# Nanobody design against a Bacteroidales antitoxin

The target was the antitoxin component of a Bacteroidales toxin-antitoxin system.

Target sequence: MANEEILTYLQDVLDAINDVQSCFTDFPDSFDLFERDMMRKCVVERKTEIMGEAINRIRKVEPTLEIPNARAIIDTRNRIIHSYDNVQPAFLWSLVRRHIPQLKKDITRIITDYEELYNREQRITPGN

Starting nanobody, numbered sequentially along the chain: QVQLVESVGGLVQPGDSLRLSCAASGPISGIYAVAWFRQVPGKEREFVSHINSDGRTYYADSVEGRFTISRDSAKRTVYLQMNTLAPEDTAAYYCAAARLSEGRIVLMSNFDSWGQGTLVTVSS

In silico complex, binder last:
Amino acid sequence: MANEEILTYLQDVLDAINDVQSCFTDFPDSFDLFERDMMRKCVVERKTEIMGEAINRIRKVEPTLEIPNARAIIDTRNRIIHSYDNVQPAFLWSLVRRHIPQLKKDITRIITDYEELYNREQRITPGN
Amino acid sequence: QVQLVESVGGLVQPGDSLRLSCAASGPISGIYAVAWFRQVPGKEREFVSHINSDGRTYYADSVEGRFTISRDSAKRTVYLQMNTLAPEDTAAYYCAAARLSEGRIVLMSNFDSWGQGTLVTVSS
């Protein structure tokens, strides 16, 4: 059965992705500039933590639901939460340039499929 | 209804490997995914892995890198290769099948056919 709670968590992931990407709209493709940018690094760290928490909540409710490109996000969230070690700027940069765009494609597809299932179950389930 | 029969499990030592098989019989044409679940008495059933009809595989975090799910379509059998076993892998292992659903997602509620389960014990 489709679950409205899962839709909320999926939207939370997508919102956090969009927040990160909006911070980089006018930003040059330069790791050197990113490495010196404390504010953007903080945004990436915070939003990645939010993404990973939402994904973990999805996995607890729907453990069979595949989110193929979530690994880097979850690993980063776990580093932030458990040790608060310095997440290396190069790793944050790879999240922004590679992992987050891949995750966005997956989340967008999953939202579409899950919404369709949820709406269909609400509409075609007999009133009895 | 589809019938699923798991192979005999076993008692093994930490670090050992064990392969489980799940043989399917009956009307199997509508199966979209086959999965392994496990359960420790008194705890909730835990997802382990599934394999879709198109061959895609998916794993729970706790087993990824150690367990491998595979399929032999000619034998109507799905396998779970369990490597580097640890005491926390001790459980009853269940094979389950999900019929086709609309969309490309596999939900817990889609699994409506279950095997009887087989016990795997990893000594402490």
């Amino acid at each position: 059965m489709a679950n409205e709670e899962i839709l909320t968590y999926l939207q939370d992931v997508l919102d956090a992705i969009n927040d990160v990407q909006s911070c980089f709209t006018d930003f040059p493709d330069s790791f050197d500039l990113f490495e010196r940018d404390m504010m953007r690094k903080c945004v990436v760290e915070r939003k990645t933590e939010i993404m990973g928490e939402a994904i973990n909540r999805i996995r607890k409710v729907e453990p069979t639901l595949e989110i193929p490109n979530a690994r880097a996000i979850i690993d980063t969230r776990n580093r932030i939460i458990h040790s608060y070690d310095n997440v290396q700027p190069a790793f944050l940069w790879s999240l922004v340039r590679r992992h987050i765009p891949q995750l966005k494609k997956d989340i967008t597809r999953i939202i579409t499929d899950y919404e369709e299932l949820y709406n269909r179950e609400q509409r075609i389930t007999p009133g009895n | 209804q589809v019938q699923l029969v798991e192979s005999v499990g076993g008692l093994v030592q930490p670090g050992d490997s064990l392969r489980l098989s799940c043989a399917a019989s009956g009307p199997i044409s509508g199966i979209y995914a086959v999965a392994w679940f496990r359960q420790v008495p008194g705890k909730e059933r835990e997802f382990v892995s599934h394999i879709n009809s198109d061959g895609r595989t998916y794993y729970a975090d706790s087993v990824e890198g150690r367990f491998t799910i595979s399929r032999d379509s000619a034998k109507r059998t799905v396998y779970l290769q369990m490597n580097t076993l640890a005491p926390e892998d001790t459980a009853a292992y269940y094979c389950a099948a999900a019929r086709l659903s609309e969309g490309r997602i596999v939900l817990m509620s889609n699994f409506d056919s279950w095997g009887q389960g087989t016990l795997v014990t990893v000594s402490s």

Every structure and binding outcome described here came from computation, and none was measured experimentally.

## CDR3 at the target's loop and helix

The first mutant was V106S+M108S+S109W. Binder Val106 and Met108 had made backbone hydrogen bonds to target Thr64, with Met108 also bonding to Glu62 and resting on Pro63 and Thr64. Binder Ser109 had bonded to the backbone of target Met1. Predicted affinity decreased sharply. No reliable pose emerged, so lost methionine packing and the bulk of tryptophan were only possible causes.

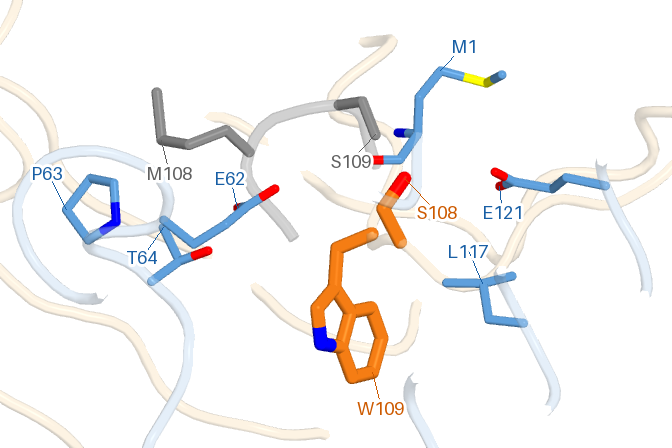
M108S+S109W laid onto the earlier pose, with old side chains gray, new ones orange, and target residues including Met1, Glu62 and Thr64 blue. Dashes in these pictures mark polar contacts in a single prediction; only those that persist from model to model count as bonds in the text.

E102K+I105A+V106G+L107Q altered binder Glu102, salt-bridged to target Arg120, along with Val106 and its neighbours Ile105 and Leu107, which together covered target Glu62, Leu65, Asp113, Tyr114 and Leu117. This mutant was expected to be a much weaker binder than the start. It could not be placed with confidence, perhaps because so much hydrophobic surface had gone.

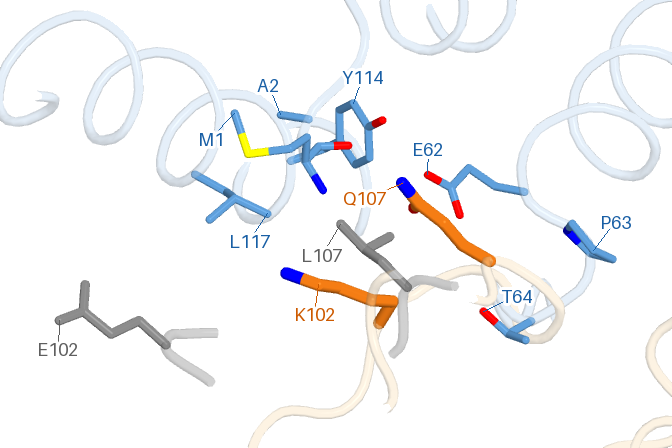
E102K+L107Q laid onto the earlier pose, near target Glu62, Tyr114 and Leu117.

In G103H+V106I+L107I, binder Gly103 had lacked a steady contact, Val106 had bonded to target Thr64, and Leu107 had touched target Glu62, Tyr114 and Leu117. The modelled interaction got stronger, and this became the template for further mutations. His103 lay against Glu116, Leu117 and Arg120 of the target helix, Ile106 added a backbone bond to target Leu65, and Ile107 kept leucine's partners. Either set of new contacts could have helped.

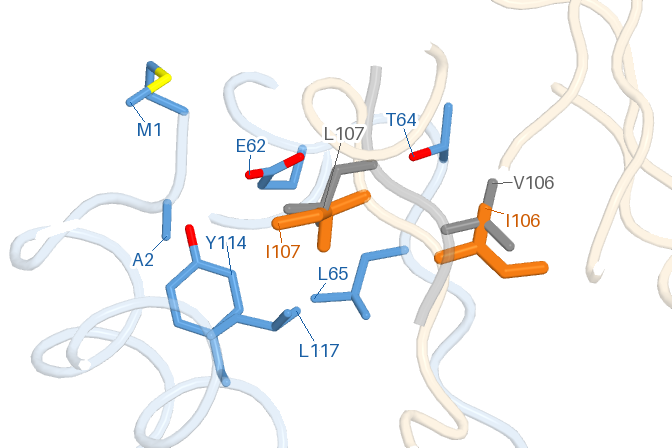
V106I+L107I beside target Glu62, Thr64, Leu65, Tyr114 and Leu117.

G30D+N52S+I105L+M108R changed two binder positions without steady contacts, plus Ile105, on target Leu65, Asp113 and Tyr114, and Met108, on the target loop from Glu62 to Thr64. Predicted affinity increased, and all four mutations were carried forward. Arg108 kept the backbone bonds, formed a salt bridge with target Glu62 and bonded to the backbone of target Val61. That pairing plausibly outweighed several losses: binder positions 105 and 106 let go of target Leu65, Ile107 of target Tyr114, and Asp61 of target Arg71.

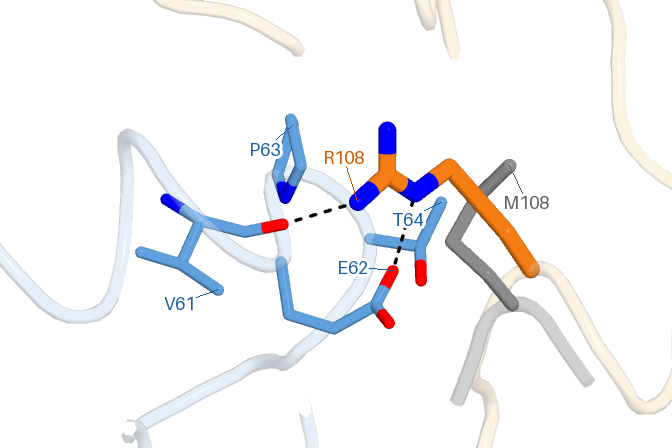
M108R with target Val61, Glu62, Pro63 and Thr64.

T57S+L105F+R108N replaced that arginine, together with binder Thr57, which grazed target Glu66, and Leu105, which sat on target Asp113 and Tyr114. The modelled interaction got far weaker. Asn108 kept only backbone bonds, Phe105 traded target Tyr114 for Leu65, and binder Glu64 lost its salt bridge to target Arg71. A short neutral amide probably could not stand in for arginine.

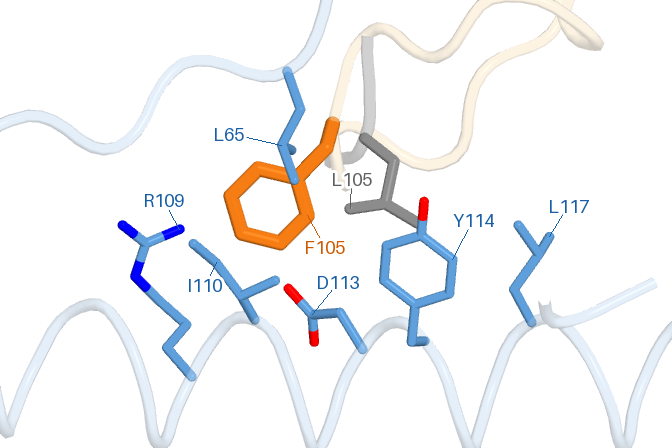
L105F among target Leu65, Asp113, Tyr114 and Leu117.

L105I+I106V+I107L restored three starting residues where the template touched target Asp113, Tyr114, Thr64 and Glu62. Predicted affinity decreased. Contacts with target Leu65, Tyr114 and Arg71 returned, but binder Arg108 lost its packing and salt bridge with Glu62. Side-chain shape in this stretch may therefore have influenced how the adjacent arginine sat.

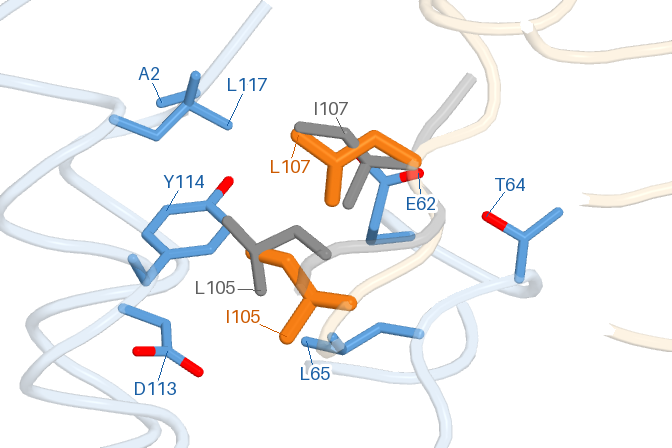
L105I+I107L near target Glu62, Leu65, Asp113 and Tyr114.

## CDR2 and CDR3 around the target loop

Y58Q+I106L+I107E+R108M involved binder Tyr58, which lay along target Thr64, Leu65 and Glu66 and bonded to the Leu65 backbone. The three CDR3 residues had held target Val61 through Thr64. A much weaker binder was predicted, with no dependable pose. Placing glutamate near target Glu62 while removing arginine could have turned attraction into repulsion.

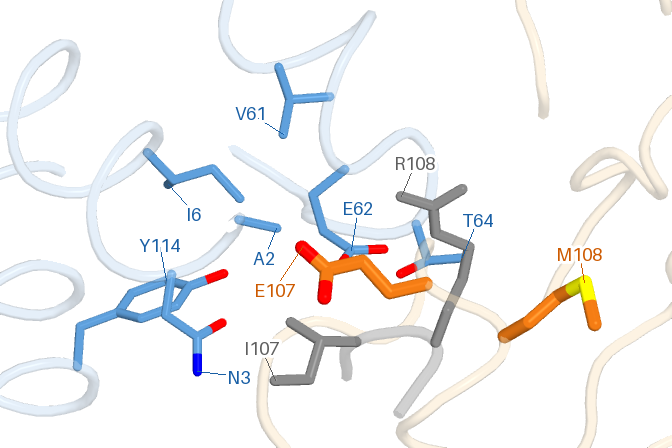
I107E+R108M laid onto the template's pose, by target Glu62, Thr64 and Tyr114.

R56L+T57V+R104T+R108S exchanged Thr57 and three binder arginines: Arg56 paired with target Glu66, Arg104 lay against the like-charged target Arg109, and Arg108 paired with target Glu62. Predicted affinity fell steeply. The binding geometry was uncertain, but losing both salt bridges likely cost more than any relief of repulsion.

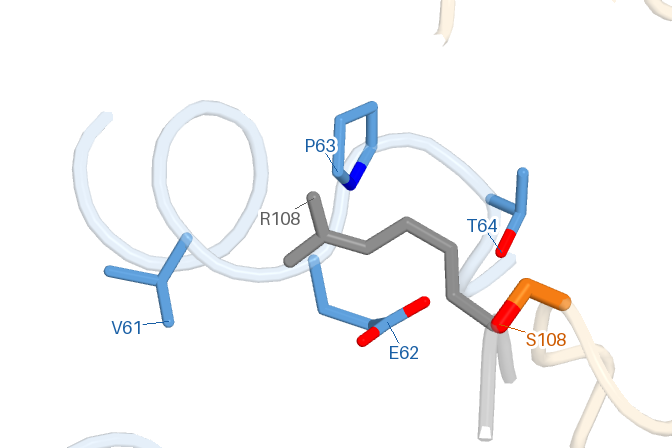
R108S with target Val61 through Thr64.

Before H103G+I106A+R108Q, binder His103 rested on target Leu117, while Ile106 and Arg108 held the target loop. The modelled interaction got weaker. Gly103 made no steady contact, and binder Arg56 now came close to target Arg109. Ala106 and Gln108 preserved their backbone bonds, suggesting that lost side-chain contacts were part of the cost.

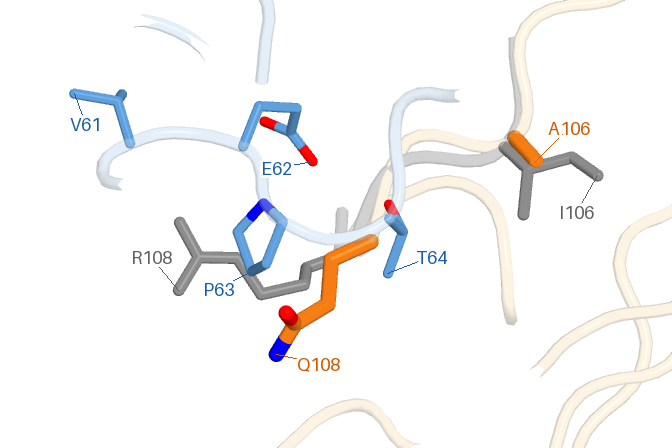
I106A+R108Q beside target Val61, Glu62, Pro63 and Thr64.

R56T+Y58I+L105M changed two CDR2 residues that engaged target Glu66, and the leucine on target Asp113 and Tyr114. The mutant was expected to be a far weaker binder. Its pose was unresolved, although threonine could not have supplied arginine's charge, nor isoleucine the ring and hydroxyl of tyrosine.

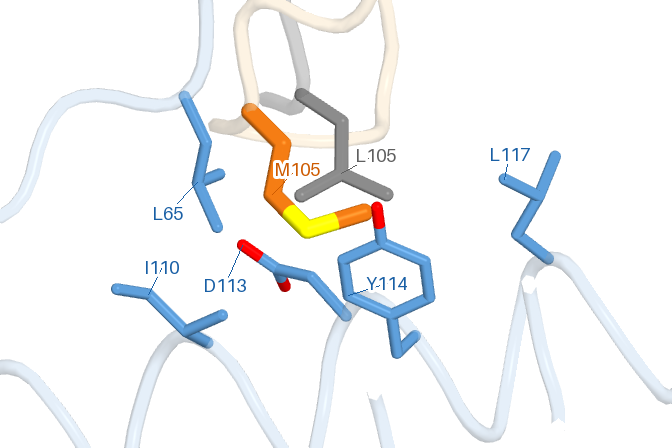
L105M near target Leu65, Asp113 and Tyr114.

I106V+I107P+R108Q altered the binder stretch running along target Val61 to Thr64, where Ile107 leaned on Glu62. Predicted affinity decreased greatly, and no trustworthy pose was found. Proline lacks an amide hydrogen and restricts the chain, so it may have disturbed the backbone bonds on either side.

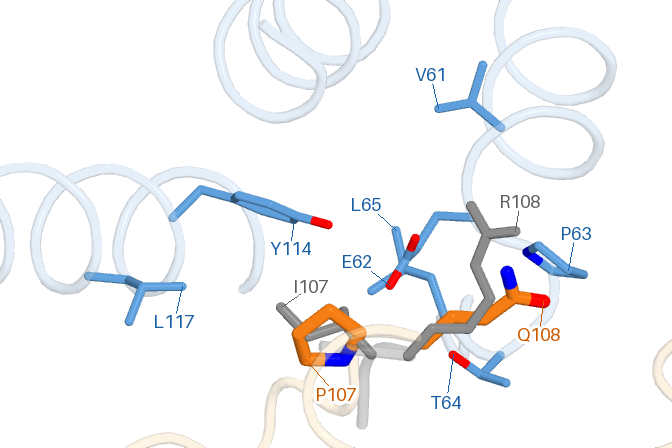
I107P+R108Q with target Glu62, Thr64, Leu65 and Tyr114.

H50S+Y58V+I106F+R108K replaced four binder residues that all contacted target Thr64, including His50, which touched it and bonded to its backbone. The modelled interaction became much weaker, leaving no credible pose. Lysine retained the positive charge, but shrinking two side chains and enlarging another probably spoiled the fit around the loop.

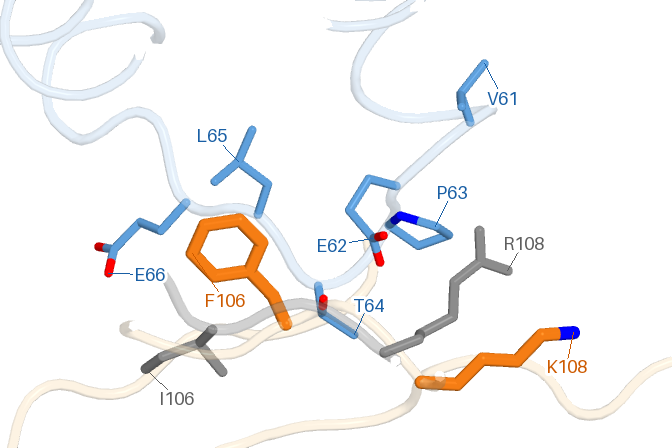
I106F+R108K laid onto the template's pose, along target Val61 through Glu66.

T57N+Y58L+R108G changed binder Thr57 at the edge of target Glu66, Tyr58 across target Thr64 to Glu66, and the arginine paired with target Glu62. A weaker binder was predicted. Leu58 still touched Thr64 and Glu66 but lost Leu65, while Gly108 kept just the backbone bonds. New packing by binder Arg56 and Phe111 apparently did not compensate.

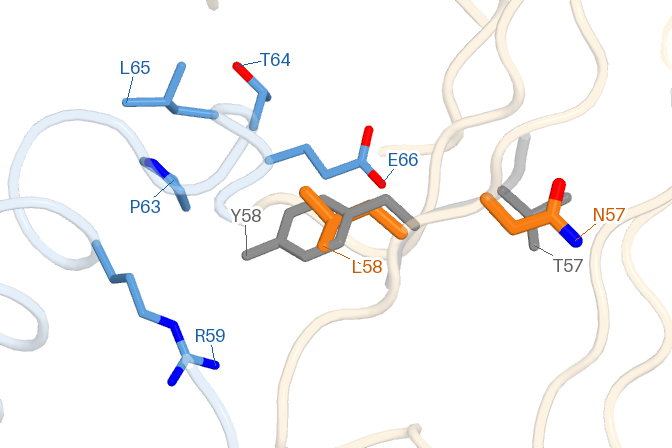
T57N+Y58L near target Thr64, Leu65 and Glu66.

## The target's Arg120 and Thr64 regions

In A98L+L100Y+E102R, binder Ala98 and Leu100 had no steady partners, whereas Glu102 lay against target Arg120 in a salt bridge. Predicted affinity increased, making this the template. Arg102 bonded to Arg120 through its own backbone, Tyr100 brushed the same residue, and binder Ile107 gained packing on target Leu65 and Tyr114. Binder Phe37, Tyr58 and Ile106 lost packing or bonding to target Thr64, and Arg108 retained only its backbone bond to Glu62. The contacts did not clearly explain the gain, though CDR3 may have settled more snugly against the helix.

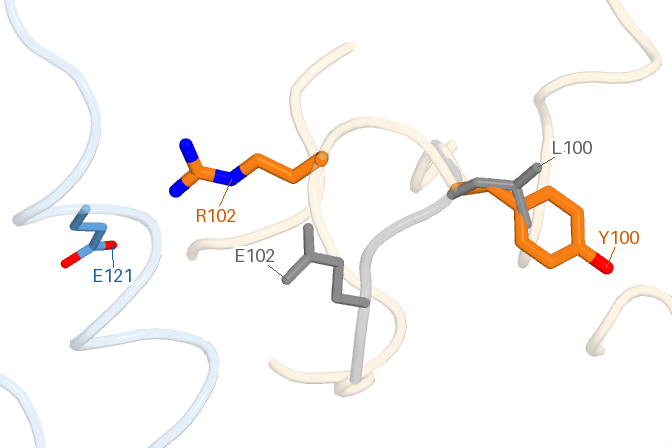
L100Y+E102R near target Glu121, with the old binder laid onto the new pose.

R56H+I106V+I107L+R108N altered the binder's salt bridge to target Glu66, a light contact at Ile106, the packing of Ile107, and the arginine bonded to target Glu62. The modelled interaction weakened greatly. His56 hydrogen-bonded to Glu66 instead, Leu107 lost target Leu65, and binder Arg102 lost its bond to Arg120. Several Thr64 contacts returned, which suggested that these could not offset losses elsewhere.

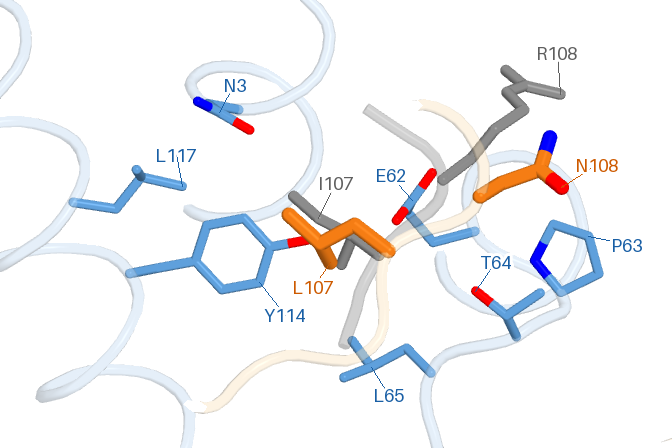
I107L+R108N with target Glu62, Thr64, Leu65 and Tyr114.

H50D+T57V+S101K changed the binder histidine on target Thr64 and two residues that only skimmed target Glu66 and Arg120. This was expected to be a much weaker binder, and its placement was unreliable. Aspartate may have been poorly tolerated against an acidic loop, or lysine near Arg120.

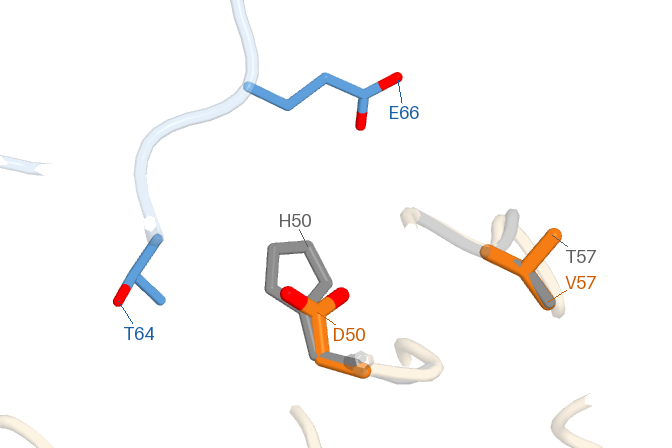
H50D+T57V laid onto the template's pose, by target Thr64 and Glu66.

A33V+R102E+L105I+I106V combined a mutation at binder Ala33, which had no steady contact, with three reversions at residues facing target Arg120, Asp113, Tyr114 and the loop. Predicted affinity dropped sharply. Glu102 regained its salt bridge and Thr64 contacts returned, while binder His103 gained a bond to Arg120 but stopped packing against target Asp113. These contacts did not account for so large a decrease.

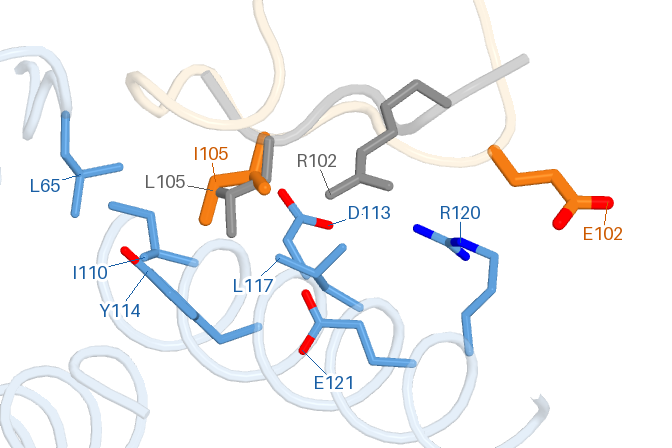
R102E+L105I among target Leu65, Asp113, Tyr114 and Arg120.

H50N+I107L+N110S replaced binder His50 on target Thr64, Ile107 on target Glu62, Leu65 and Tyr114, and Asn110 at the fringe of target Leu117. The modelled interaction got far weaker. Asn50 kept the hydrogen bond without the packing, Leu107 touched only Glu62, and binder Arg102 lost its bond to Arg120. Looser packing at positions 50 and 107 was a plausible cause, despite loop contacts regained by binder Phe37 and Tyr58.

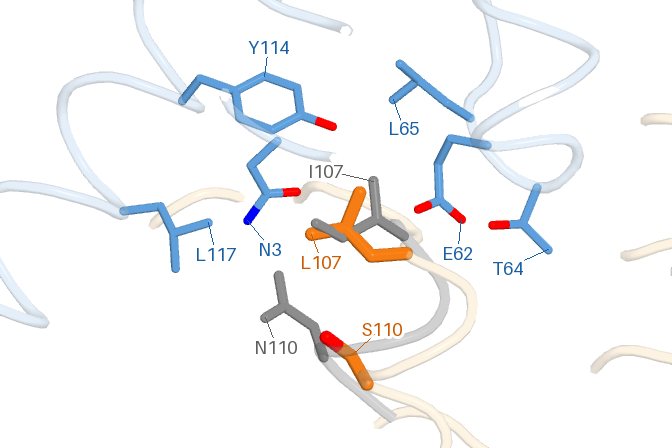
I107L+N110S near target Glu62, Leu65, Tyr114 and Leu117.

## The whole interface

The best design carried G30D+N52S+A98L+L100Y+E102R+G103H+I105L+V106I+L107I+M108R. Its interface was confidently modelled, and it was expected to be a much stronger binder than the start.

Final sequence: QVQLVESVGGLVQPGDSLRLSCAASGPISDIYAVAWFRQVPGKEREFVSHISSDGRTYYADSVEGRFTISRDSAKRTVYLQMNTLAPEDTAAYYCAALRYSRHRLIIRSNFDSWGQGTLVTVSS

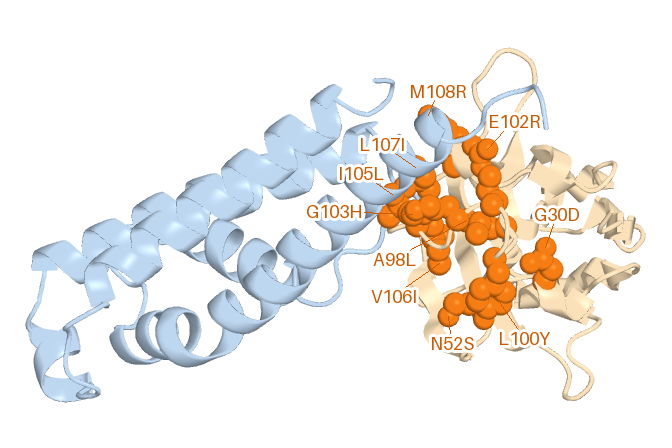
The final complex, with the target pale blue, the binder pale orange and side chains that differ from the start as orange spheres.

The predictions favored a binder that held both the target's Glu62 to Glu66 loop and its Asp113 to Arg120 helix. On the loop side, this meant rings at binder Phe47, His50 and Tyr58, a positive Arg56 for target Glu66, and a negative Asp61 for target Arg59. At binder position 108 they favored arginine, although its salt bridge did not persist in the final model.

Toward the helix, they favored binder His103 on target Asp113 and Leu117, an aliphatic Leu105 on Asp113 and Tyr114, and a branched Ile107 spanning target Glu62, Leu65 and Tyr114. Binder Arg102, accompanied by Leu98 and Tyr100, was preferred even at the cost of a salt bridge.

Because mutations always came in groups, each preference remained an inference. The predictions argued against shrinking binder His50 or Tyr58, replacing Arg56 or Arg108, and putting a polar residue, proline or even leucine at position 107.